# How does a nanobody fit a GATA-type protein from Arcobacter?

The nanobody covers a surface made of a short helix, an exposed strand and the loops around them, where hydrophobic patches lie among charged side chains. The target is a GATA-type domain-containing protein from Arcobacter sp. CECT 8985. All structures and binding effects here are computed, and only experiments could confirm them.

Target sequence: MCGKEAEERDPKPFYIVKWDVKLICEKDKSIEDFEIIKTLDKSLNFDTEILKIDGKYYRKCSLDFKLNYLSVEECKKPQELEELNFKDEICCPHCGYEQSDSWEASDSGDEECQSCGSTYFYERSVEVSYSMKITKRNNKIKEL

Starting nanobody: EVQLVESGGGLVQAGGSLRLSCVASGISFRLNAMAWYRQPPGNERDWVATIVRKATLYADSVKGRFTVSRDNAKNTLYLQMNSLEPEDTATYYCWDKSRDIWGQGTLVTVSS

A model of the two together, with the target as the first chain:
């Protein structure tokens, strides 16, 4: 410490809360309205993209500097990827986060990953296939 | 240090469109809850739309006509307003809910 009393500088608690978009978007809520997953000292740095808490993994969702929280949602343990090809869903190549509504997306576009904040460009791949159904079979066989 | 500056307001005919912008200076707002409010003449500020991550929420009065979006690389929040009605006349404000910071507003006037 540089010569100031540490007690007057103790940060307010920093809260890890469950992602709840309606609650986050409402005006005049207090921290007690949220589902608190963990309480930390304010001095901690949250530069990491994924948190591990009590054996579960969580991705960052939103910050609030007034109520002093980070909202999170539970996720699978992520794996870093450089690029993805021919996937069924739009996925972040860096952290593997999948969009659940890829079928509604444009044919291509720039995205910012909701999980890690990385940016990537995606392109829809369209493949043509055919299904065939016999309506009349000509299966006469002649043995010689 | 952090400032929000709205622009894009003006006079428009009923049925017309406008796109409002709100530029945040100084920092990334990627993880912030951002919102648009409007204040009709002589009335209180009313919520219009909110965006956090990819989630968007709208007041019933603007749903289907207005679209909130953002470009995190440019630290810019947008409000695309279509099918404007005289009742949409108001000063529109950008709000960074995460930091509790308001812009100064931009006036939208919809003539009949």
């Amino acid at each position: 410490m540089c010569g100031k009393e540490a007690e007057e500088r103790d940060p307010k608690p920093f809260y890890i809360v469950k992602w709840d978009v309606k609650l986050i978007c409402e005006k005049d809520k207090s921290i007690e309205d949220f589902e608190i997953i963990k309480t930390l000292d304010k001095s901690l740095n949250f530069d990491t993209e994924i948190l591990k808490i009590d054996g579960k993994y969580y991705r960052k969702c939103s910050l609030d500097f007034k109520l002093n929280y980070l909202s999170v949602e539970e996720c699978k343990k992520p794996q870093e990827l450089e690029e993805l090809n021919f996937k069924d869903e739009i996925c972040c190549p860096h952290c593997g986060y999948e969009q659940s509504d890829s079928w509604e997306a444009s044919d291509s576009g720039d995205e910012e990953c909701q999980s890690c904040g990385s940016t990537y460009f995606y392109e829809r791949s369209v493949e043509v296939s055919y299904s065939m159904k016999i309506t009349k079979r000509n299966n006469k066989i002649k043995e010689l | 240090e952090v400032q929000l500056v709205e622009s894009g307001g003006g006079l428009v005919q009923a049925g017309g469109s406008l796109r409002l912008s709100c530029v945040a200076s100084g920092i990334s707002f990627r993880l912030n809850a951002m919102a648009w409010y409007r204040q009709p003449p002589g009335n209180e500020r009313d919520w219009v739309a909110t965006i956090v991550r990819k989630a968007t929420l709208y007041a019933d009065s603007v749903k289907g006509r207005f679209t909130v979006s953002r470009d995190n690389a440019k630290n810019t929040l947008y409000l695309q307003m279509n099918s404007l009605e005289p009742e949409d006349t108001a000063t529109y404000y950008c709000w960074d809910k995460s930091r509790d910071i308001w812009g100064q507003g931009t006036l939208v006037t919809v003539s009949s």

Numbering runs sequentially along each chain, without an antibody scheme. The binder's loops CDR1 and CDR3 meet the target's Lys60–Lys66 stretch, while CDR2 lies against target Trp19 and the helix carrying Cys25. Every edit is to the binder, and each mutant is made from and compared with the current lead, initially the starting nanobody.

## 1. Leu31→Phe + Lys97→Thr

Leu31 in CDR1 rests on target Lys60, Ser62 and Leu63. Lys97 in CDR3 hydrogen-bonds to the target's Ile24 backbone and forms a salt bridge with its Asp64. What do an aromatic ring and a shorter polar residue do here?

Prediction: Computed binding goes down. Phe31 keeps most of leucine's contacts, but Thr97 has no lasting partner, probably because it is too short to reach the helix.

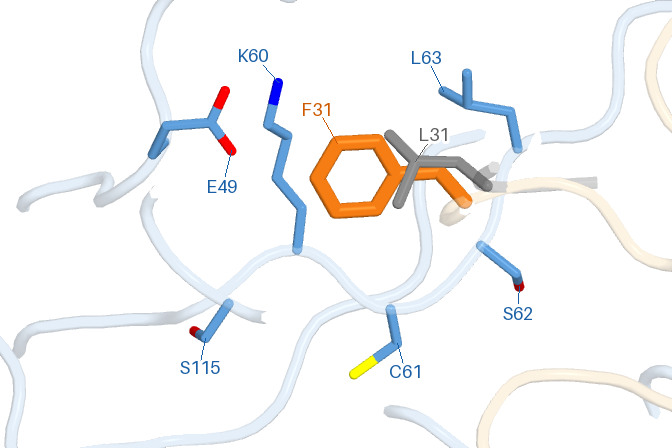
Leu31→Phe near target Lys60, Ser62 and Leu63, with the old side chain gray, the new one orange and target residues blue. Throughout, dashed lines are the polar contacts of just the one model drawn; the description keeps to bonds found in a majority of the models.

## 2. Val52→Ile + Ser98→Asp

Val52 in CDR2 touches target Trp19. Ser98 in CDR3 hydrogen-bonds to the target backbone at Leu63, Phe65 and Lys66. How do extra bulk and a negative charge fare?

Prediction: The mutant is predicted to bind much more weakly. Ile52 still meets Trp19, but the binder shifts. Asp98 loses the bonds to Phe65 and Lys66, and binder Leu31 loses its backbone bond to target Leu63. Aspartate may fit poorly so close to the target's main chain.

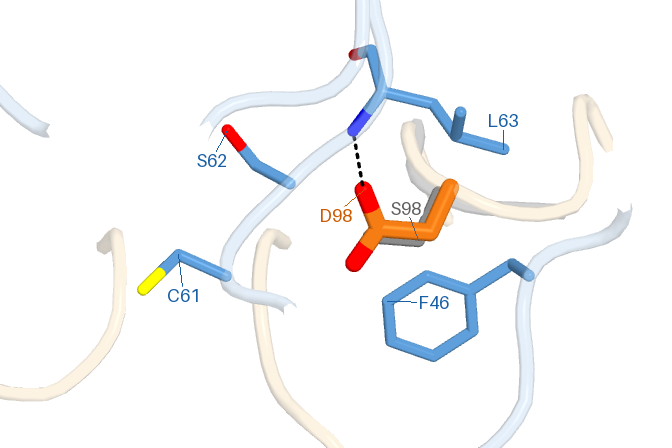
Ser98→Asp near target Phe46, Ser62 and Leu63, with the old binder laid onto the new pose.

## 3. Leu31→Phe + Asp100→Ser

Leu31 lies along the target's strand, and Asp100 in CDR3 pairs with target Lys66. What if the first grows and the second loses its charge?

Prediction: This pair is expected to reduce affinity. Phe31 additionally reaches target Ser115, but Ser100 only grazes Lys66, and binder Lys97 parts from target Asp64. The lost charge pairs may outweigh the added packing, or the ring itself may be unfavorable.

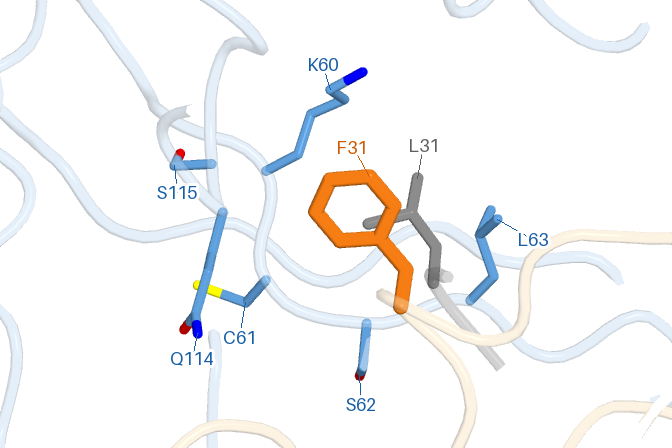
Leu31→Phe beside target Lys60, Ser62, Leu63 and Ser115.

## 4. Arg53→Asn + Lys54→Arg

In CDR2, Arg53 contacts target Trp19 and Cys61 and pairs with Glu73, close to the target's positive Arg59. Lys54 hardly reaches the target. What follows from moving the arginine along by one position?

Prediction: Computed binding goes up, and this mutant becomes the current lead. Asn53 keeps the packing on Trp19 and Cys61, while Arg54 takes over the Glu73 salt bridge. Dividing these jobs may give a better fit, although Arg54 is also near Arg59.

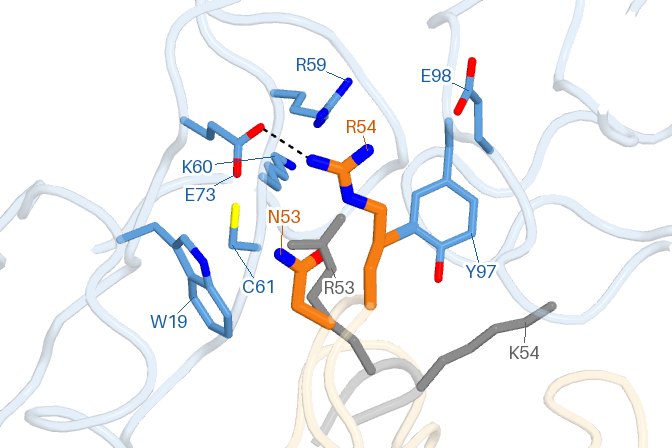
Arg53→Asn + Lys54→Arg among target Trp19, Arg59, Cys61 and Glu73.

## 5. Lys97→Pro + Arg99→Asn

Lys97 links target Ile24 and Asp64, and Arg99 lies against target Phe65. How does CDR3 respond to proline and a short amide?

Prediction: Computed binding drops sharply, and no reliable placement emerges. Proline cannot donate a hydrogen bond and restricts the backbone, so it may distort the loop. Asparagine also offers less surface to Phe65.

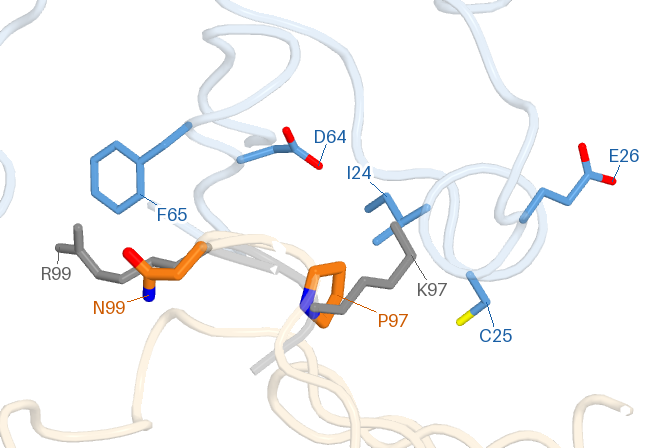
Lys97→Pro + Arg99→Asn with target Ile24, Asp64 and Phe65.

## 6. Asn53→Thr + Asp100→Asn

Asn53 sits against target Trp19 and Cys61, while Asp100 pairs with target Lys66. Can other small polar residues stand in?

Prediction: These edits are expected to reduce affinity greatly. Thr53 hydrogen-bonds to the Cys61 backbone but leaves Trp19, and Asn100 makes no persistent contact. Binder Lys97 also loses target Asp64. Poorer packing at position 53 and weaker charge pairing could both contribute.

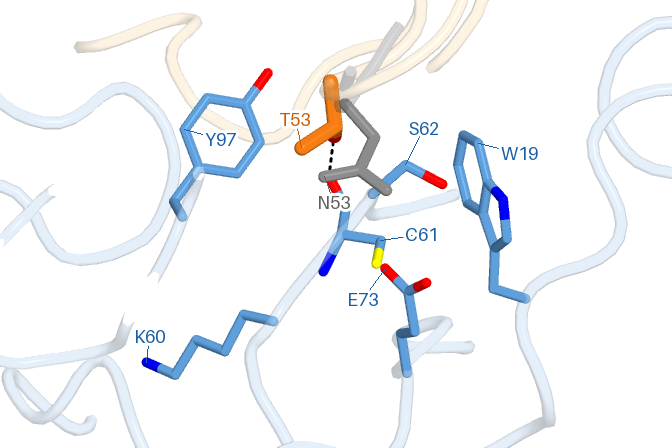
Asn53→Thr near target Trp19 and Cys61.

## 7. Arg30→Tyr + Ser98→Asp

Arg30 in CDR1 has no regular partner, whereas Ser98 bonds to the target backbone at Leu63 and Phe65. What happens with tyrosine and aspartate in their places?

Prediction: Much weaker binding is predicted, with the binder's position left uncertain. Asp98 is the likelier cause, since it also appears in mutant 2, but Tyr30 is not tested alone.

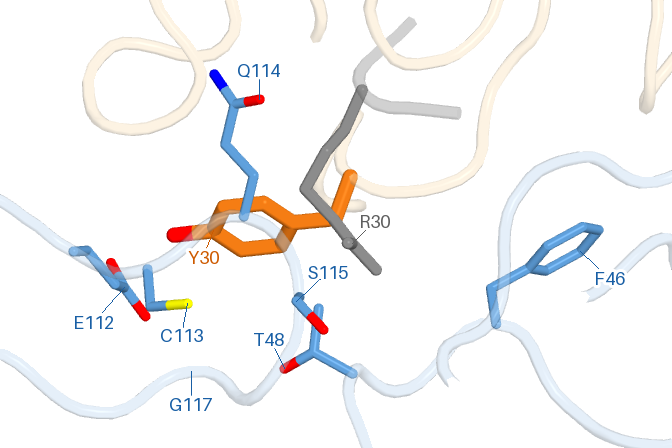
Arg30→Tyr with target Phe46, Thr48 and Glu112.

## 8. Ser98→Gly + Asp100→Leu

Ser98 bonds to target Leu63 and Phe65, and Asp100 to target Lys66. What does removing both polar side chains do?

Prediction: Computed binding goes down steeply. Gly98 retains the main-chain bond to Phe65 but loses the one to Leu63, which suggests a role for serine's hydroxyl. Leu100 touches Lys66 but cannot form a salt bridge.

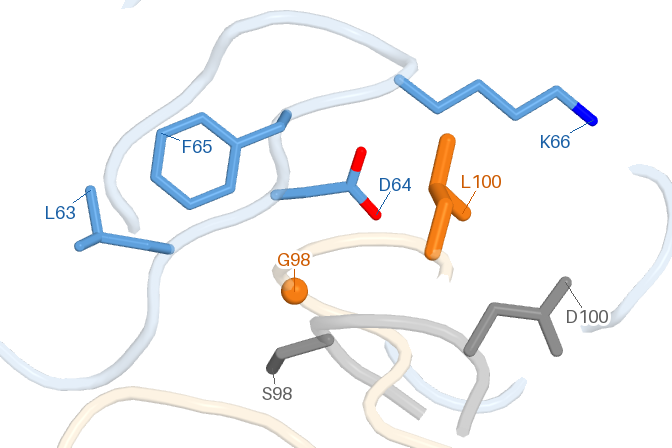
Ser98→Gly + Asp100→Leu along target Leu63 to Lys66.

## 9. Asn32→Val + Ser98→Val

Asn32 in CDR1 only brushes target Leu63 and Phe65, the residues to which Ser98 bonds. How does valine suit these positions?

Prediction: The mutant is predicted to bind far more weakly. Val32 makes little contact, and Val98 touches Phe65 without serine's hydrogen bonds. The salt bridges to target Asp64 and Lys66 also disappear. A branched side chain may hold CDR3 away from the target backbone.

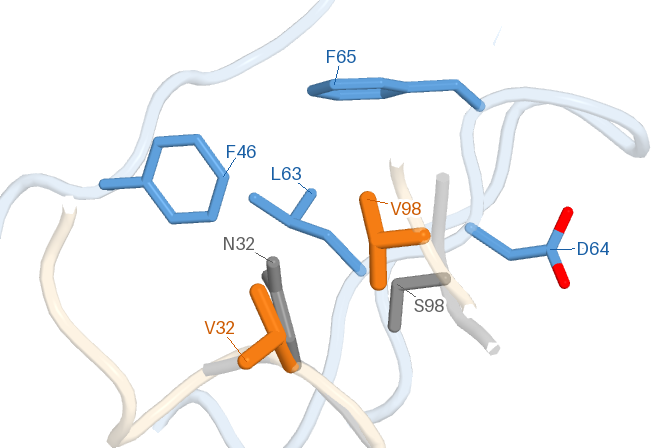
Asn32→Val + Ser98→Val near target Phe46, Leu63 and Phe65.

## 10. Ala55→Met + Ser98→Glu

Ala55 in CDR2 meets Val21 on the target's helix, and Ser98 lies against the target's main chain. What is the effect of lengthening both?

Prediction: A large loss of affinity is expected, and the complex cannot be modelled with confidence. Glutamate is probably too large and charged for serine's niche. The effect of Met55 cannot be separated from it.

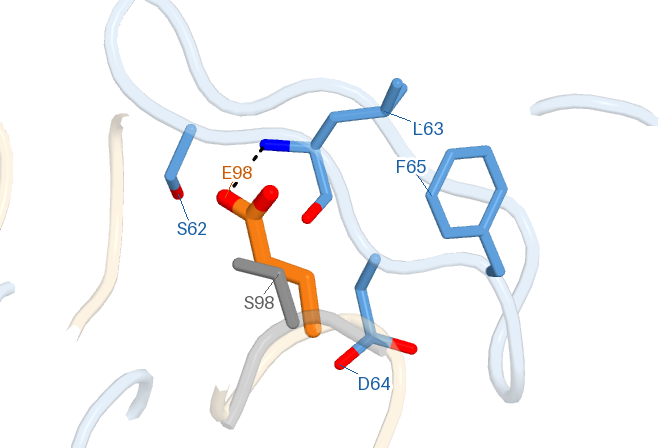
Ser98→Glu with target Ser62 to Phe65.

## 11. Arg54→Ser + Ser98→Ile

Arg54 pairs with target Glu73, and Ser98 bonds to target Leu63 and Phe65. What if one shrinks and the other turns hydrophobic?

Prediction: Computed binding falls a long way, with no dependable arrangement of the partners. Ser54 cannot make the salt bridge, and Ile98 has no hydroxyl, so both loops may lose their hold.

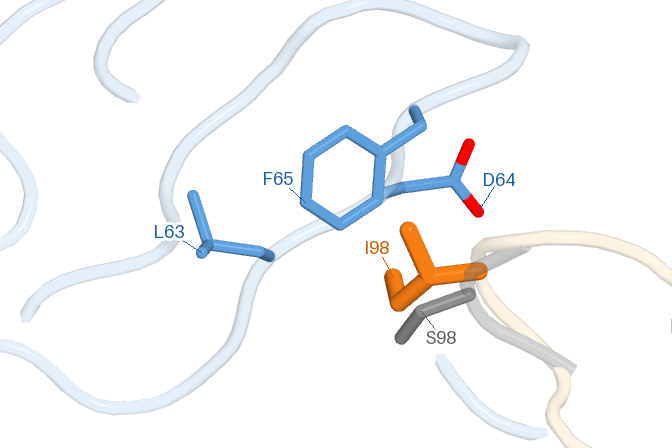
Ser98→Ile near target Leu63, Asp64 and Phe65, with the mutant laid onto the earlier design's pose.

## 12. Arg30→Asp + Leu31→Asp

Arg30 lacks a consistent contact, while Leu31 covers target Lys60 through Leu63. How does a negatively charged CDR1 fare?

Prediction: The change is expected to reduce affinity severely, and the binding geometry is unresolved. Despite the nearby Lys60, aspartate probably cannot replace leucine's hydrophobic packing. Acidic target residues in the vicinity may also repel the loop.

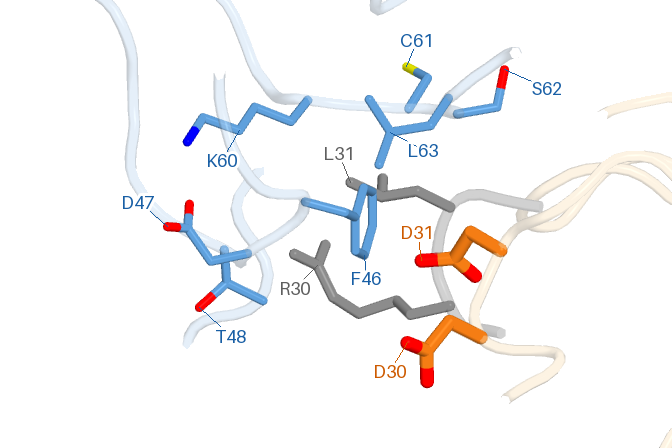
Arg30→Asp + Leu31→Asp with target Asp47, Lys60 and Leu63.

## 13. Asn53→Asp + Lys97→Arg

Asn53 touches target Trp19 and Cys61, and Lys97 bonds to target Ile24 and Asp64. What do these similarly shaped replacements change?

Prediction: Computed binding stays about level, and the current lead is retained. Asp53 keeps the packing and pairs with target Arg59, but sits near the like-charged Glu73. Arg97 bonds to the target's Cys25 backbone instead of Ile24, and the salt bridges to Asp64 and Lys66 are lost. Gains and losses may cancel.

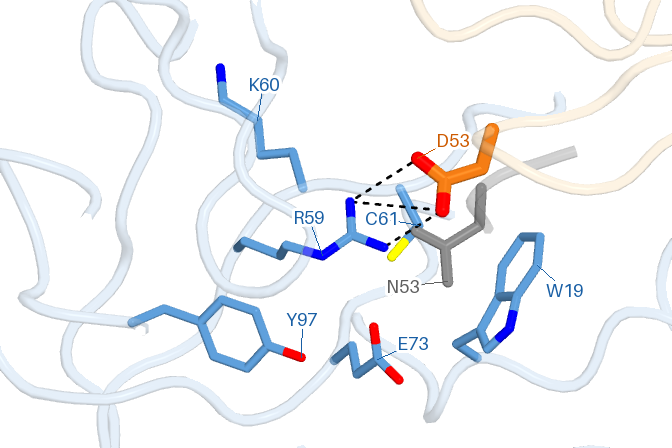
Asn53→Asp among target Trp19, Arg59, Cys61 and Glu73.

## 14. Asn32→His + Lys97→Gln

Asn32 skims target Leu63 and Phe65, while Lys97 holds the target's Ile24 backbone and Asp64. What do a ring and a neutral amide bring?

Prediction: This mutant is predicted to bind more tightly and becomes the current lead, carrying Asn53 and Arg54 with it. His32 settles against Phe65. Gln97 keeps the Ile24 hydrogen bond without the Asp64 salt bridge, so that charge pair appears dispensable. The added ring contact may explain the gain, though neither edit is isolated.

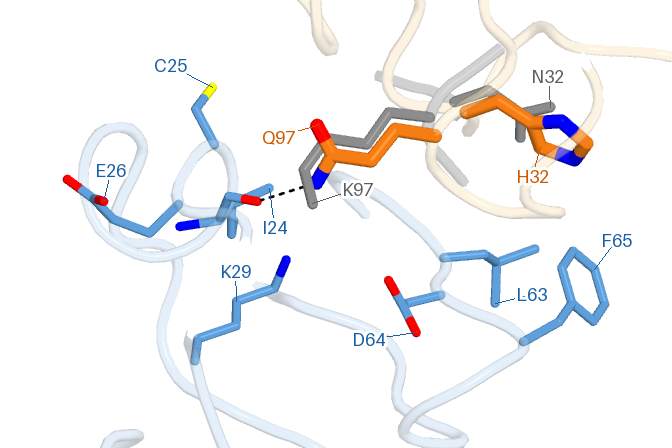
Asn32→His + Lys97→Gln near target Ile24, Asp64 and Phe65.

## 15. Leu31→Ile + Asp100→Gly

In the current lead, Leu31 contacts target Lys60 and Leu63, and Asp100 only grazes target Lys66. Does it matter if the first changes shape and the second loses its side chain?

Prediction: Computed binding goes down. Ile31 keeps its backbone bond to Leu63 but trades Lys60 for Cys61, and Gly100 has no stable contact. Binder His32 and Trp95 lose target Phe65 and Lys27, respectively. Altered branching or a looser CDR3 may unsettle these neighbors.

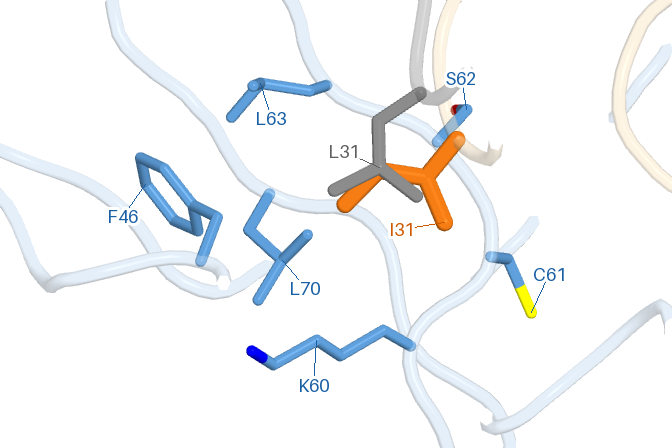
Leu31→Ile beside target Lys60, Cys61 and Leu63.

## 16. Leu31→Arg + Ser98→Ile

Leu31 and Ser98 both hydrogen-bond to the target's Leu63 backbone. What happens when each becomes larger?

Prediction: Far weaker binding is predicted, and no convincing docked structure results. Arg31 would bring positive charge toward target Lys60, while Ile98 may crowd the target's main chain.

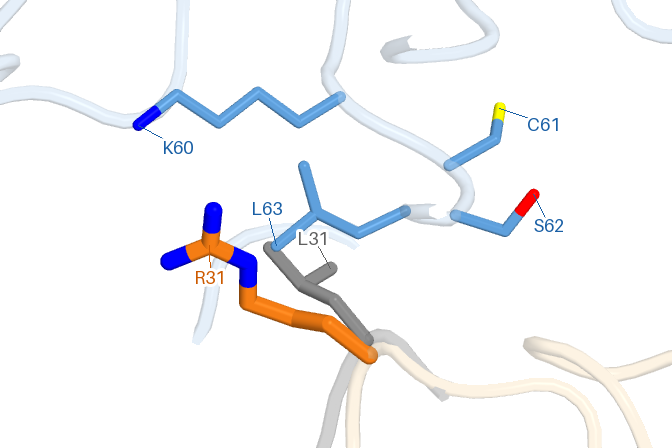
Leu31→Arg near target Lys60 to Leu63, with the mutant laid onto the earlier design's pose.

## 17. Leu31→Ser + Asn53→Gly

Leu31 rests on target Lys60 and Leu63. Asn53 lies against target Trp19 and now also bonds to the Cys61 backbone. What does trimming both do?

Prediction: These edits are expected to reduce affinity substantially. Ser31 keeps Leu63 but loses Lys60, and Gly53 scarcely reaches its former partners. Binder Val52 also leaves Trp19. The small residues probably leave the strand and tryptophan poorly covered.

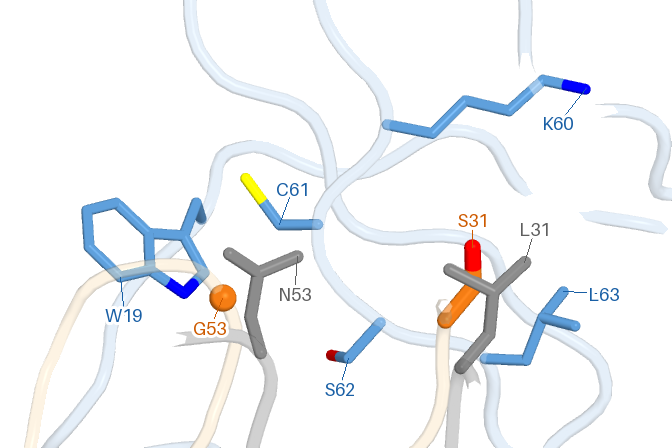
Leu31→Ser + Asn53→Gly near target Trp19, Lys60, Cys61 and Leu63.

## 18. Asn53→Tyr + Arg54→Tyr

Asn53 contacts target Trp19 and Cys61, while Arg54 pairs with target Glu73 and leans on target Tyr97. How do adjacent tyrosines compare?

Prediction: Computed binding is essentially unchanged, so the current lead stays. Tyr53 packs against Trp19, Arg59 and Cys61 and hydrogen-bonds to Glu73, whereas Tyr54 makes only glancing contact. The new interactions at position 53 may offset the lost salt bridge.

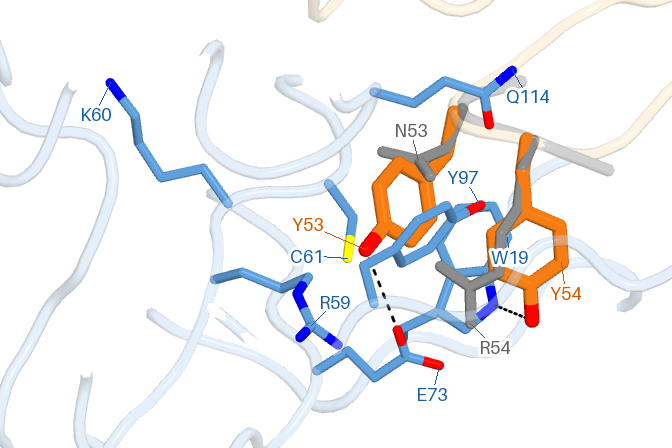
Asn53→Tyr + Arg54→Tyr among target Trp19, Arg59, Glu73 and Tyr97.

## Which design comes out best?

Mutant 14 does, combining Asn32→His + Arg53→Asn + Lys54→Arg + Lys97→Gln. It is predicted to bind much more tightly than the starting nanobody, with a confidently modelled interface.

Final nanobody: EVQLVESGGGLVQAGGSLRLSCVASGISFRLHAMAWYRQPPGNERDWVATIVNRATLYADSVKGRFTVSRDNAKNTLYLQMNSLEPEDTATYYCWDQSRDIWGQGTLVTVSS

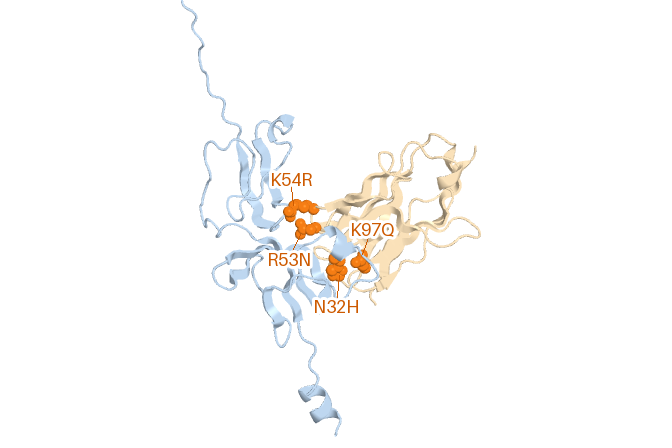
The whole final complex, with the target pale blue, the binder pale orange and the side chains that differ from the start as orange spheres.

## What does this target want from a binder?

The predictions favor a close fit to the target's Lys60–Phe65 stretch. Binder Leu31 supplies packing and a backbone bond, and Ser98 is small and polar enough to bond to the target's main chain. Every mutant replacing either has weaker computed binding, though each also carries a second edit. Beside them, binder His32 and Arg99 cover target Phe65.

In CDR2, the favored designs keep position 53 against target Trp19 and Cys61, using asparagine, although aspartate and tyrosine appear tolerated. Target Glu73 is best given a partner, such as binder Arg54. Position 97 appears to need a polar side chain long enough to bond to the backbone of the target's helix, and neutral glutamine suffices.

The predictions argue against bulk, charge or glycine at 98, against charged, small or reshaped residues at 31, and against threonine or glycine at 53 and threonine or proline at 97. Binder Asp100 is also worth keeping: its salt bridge comes and goes, but every mutant replacing it is predicted to bind more weakly.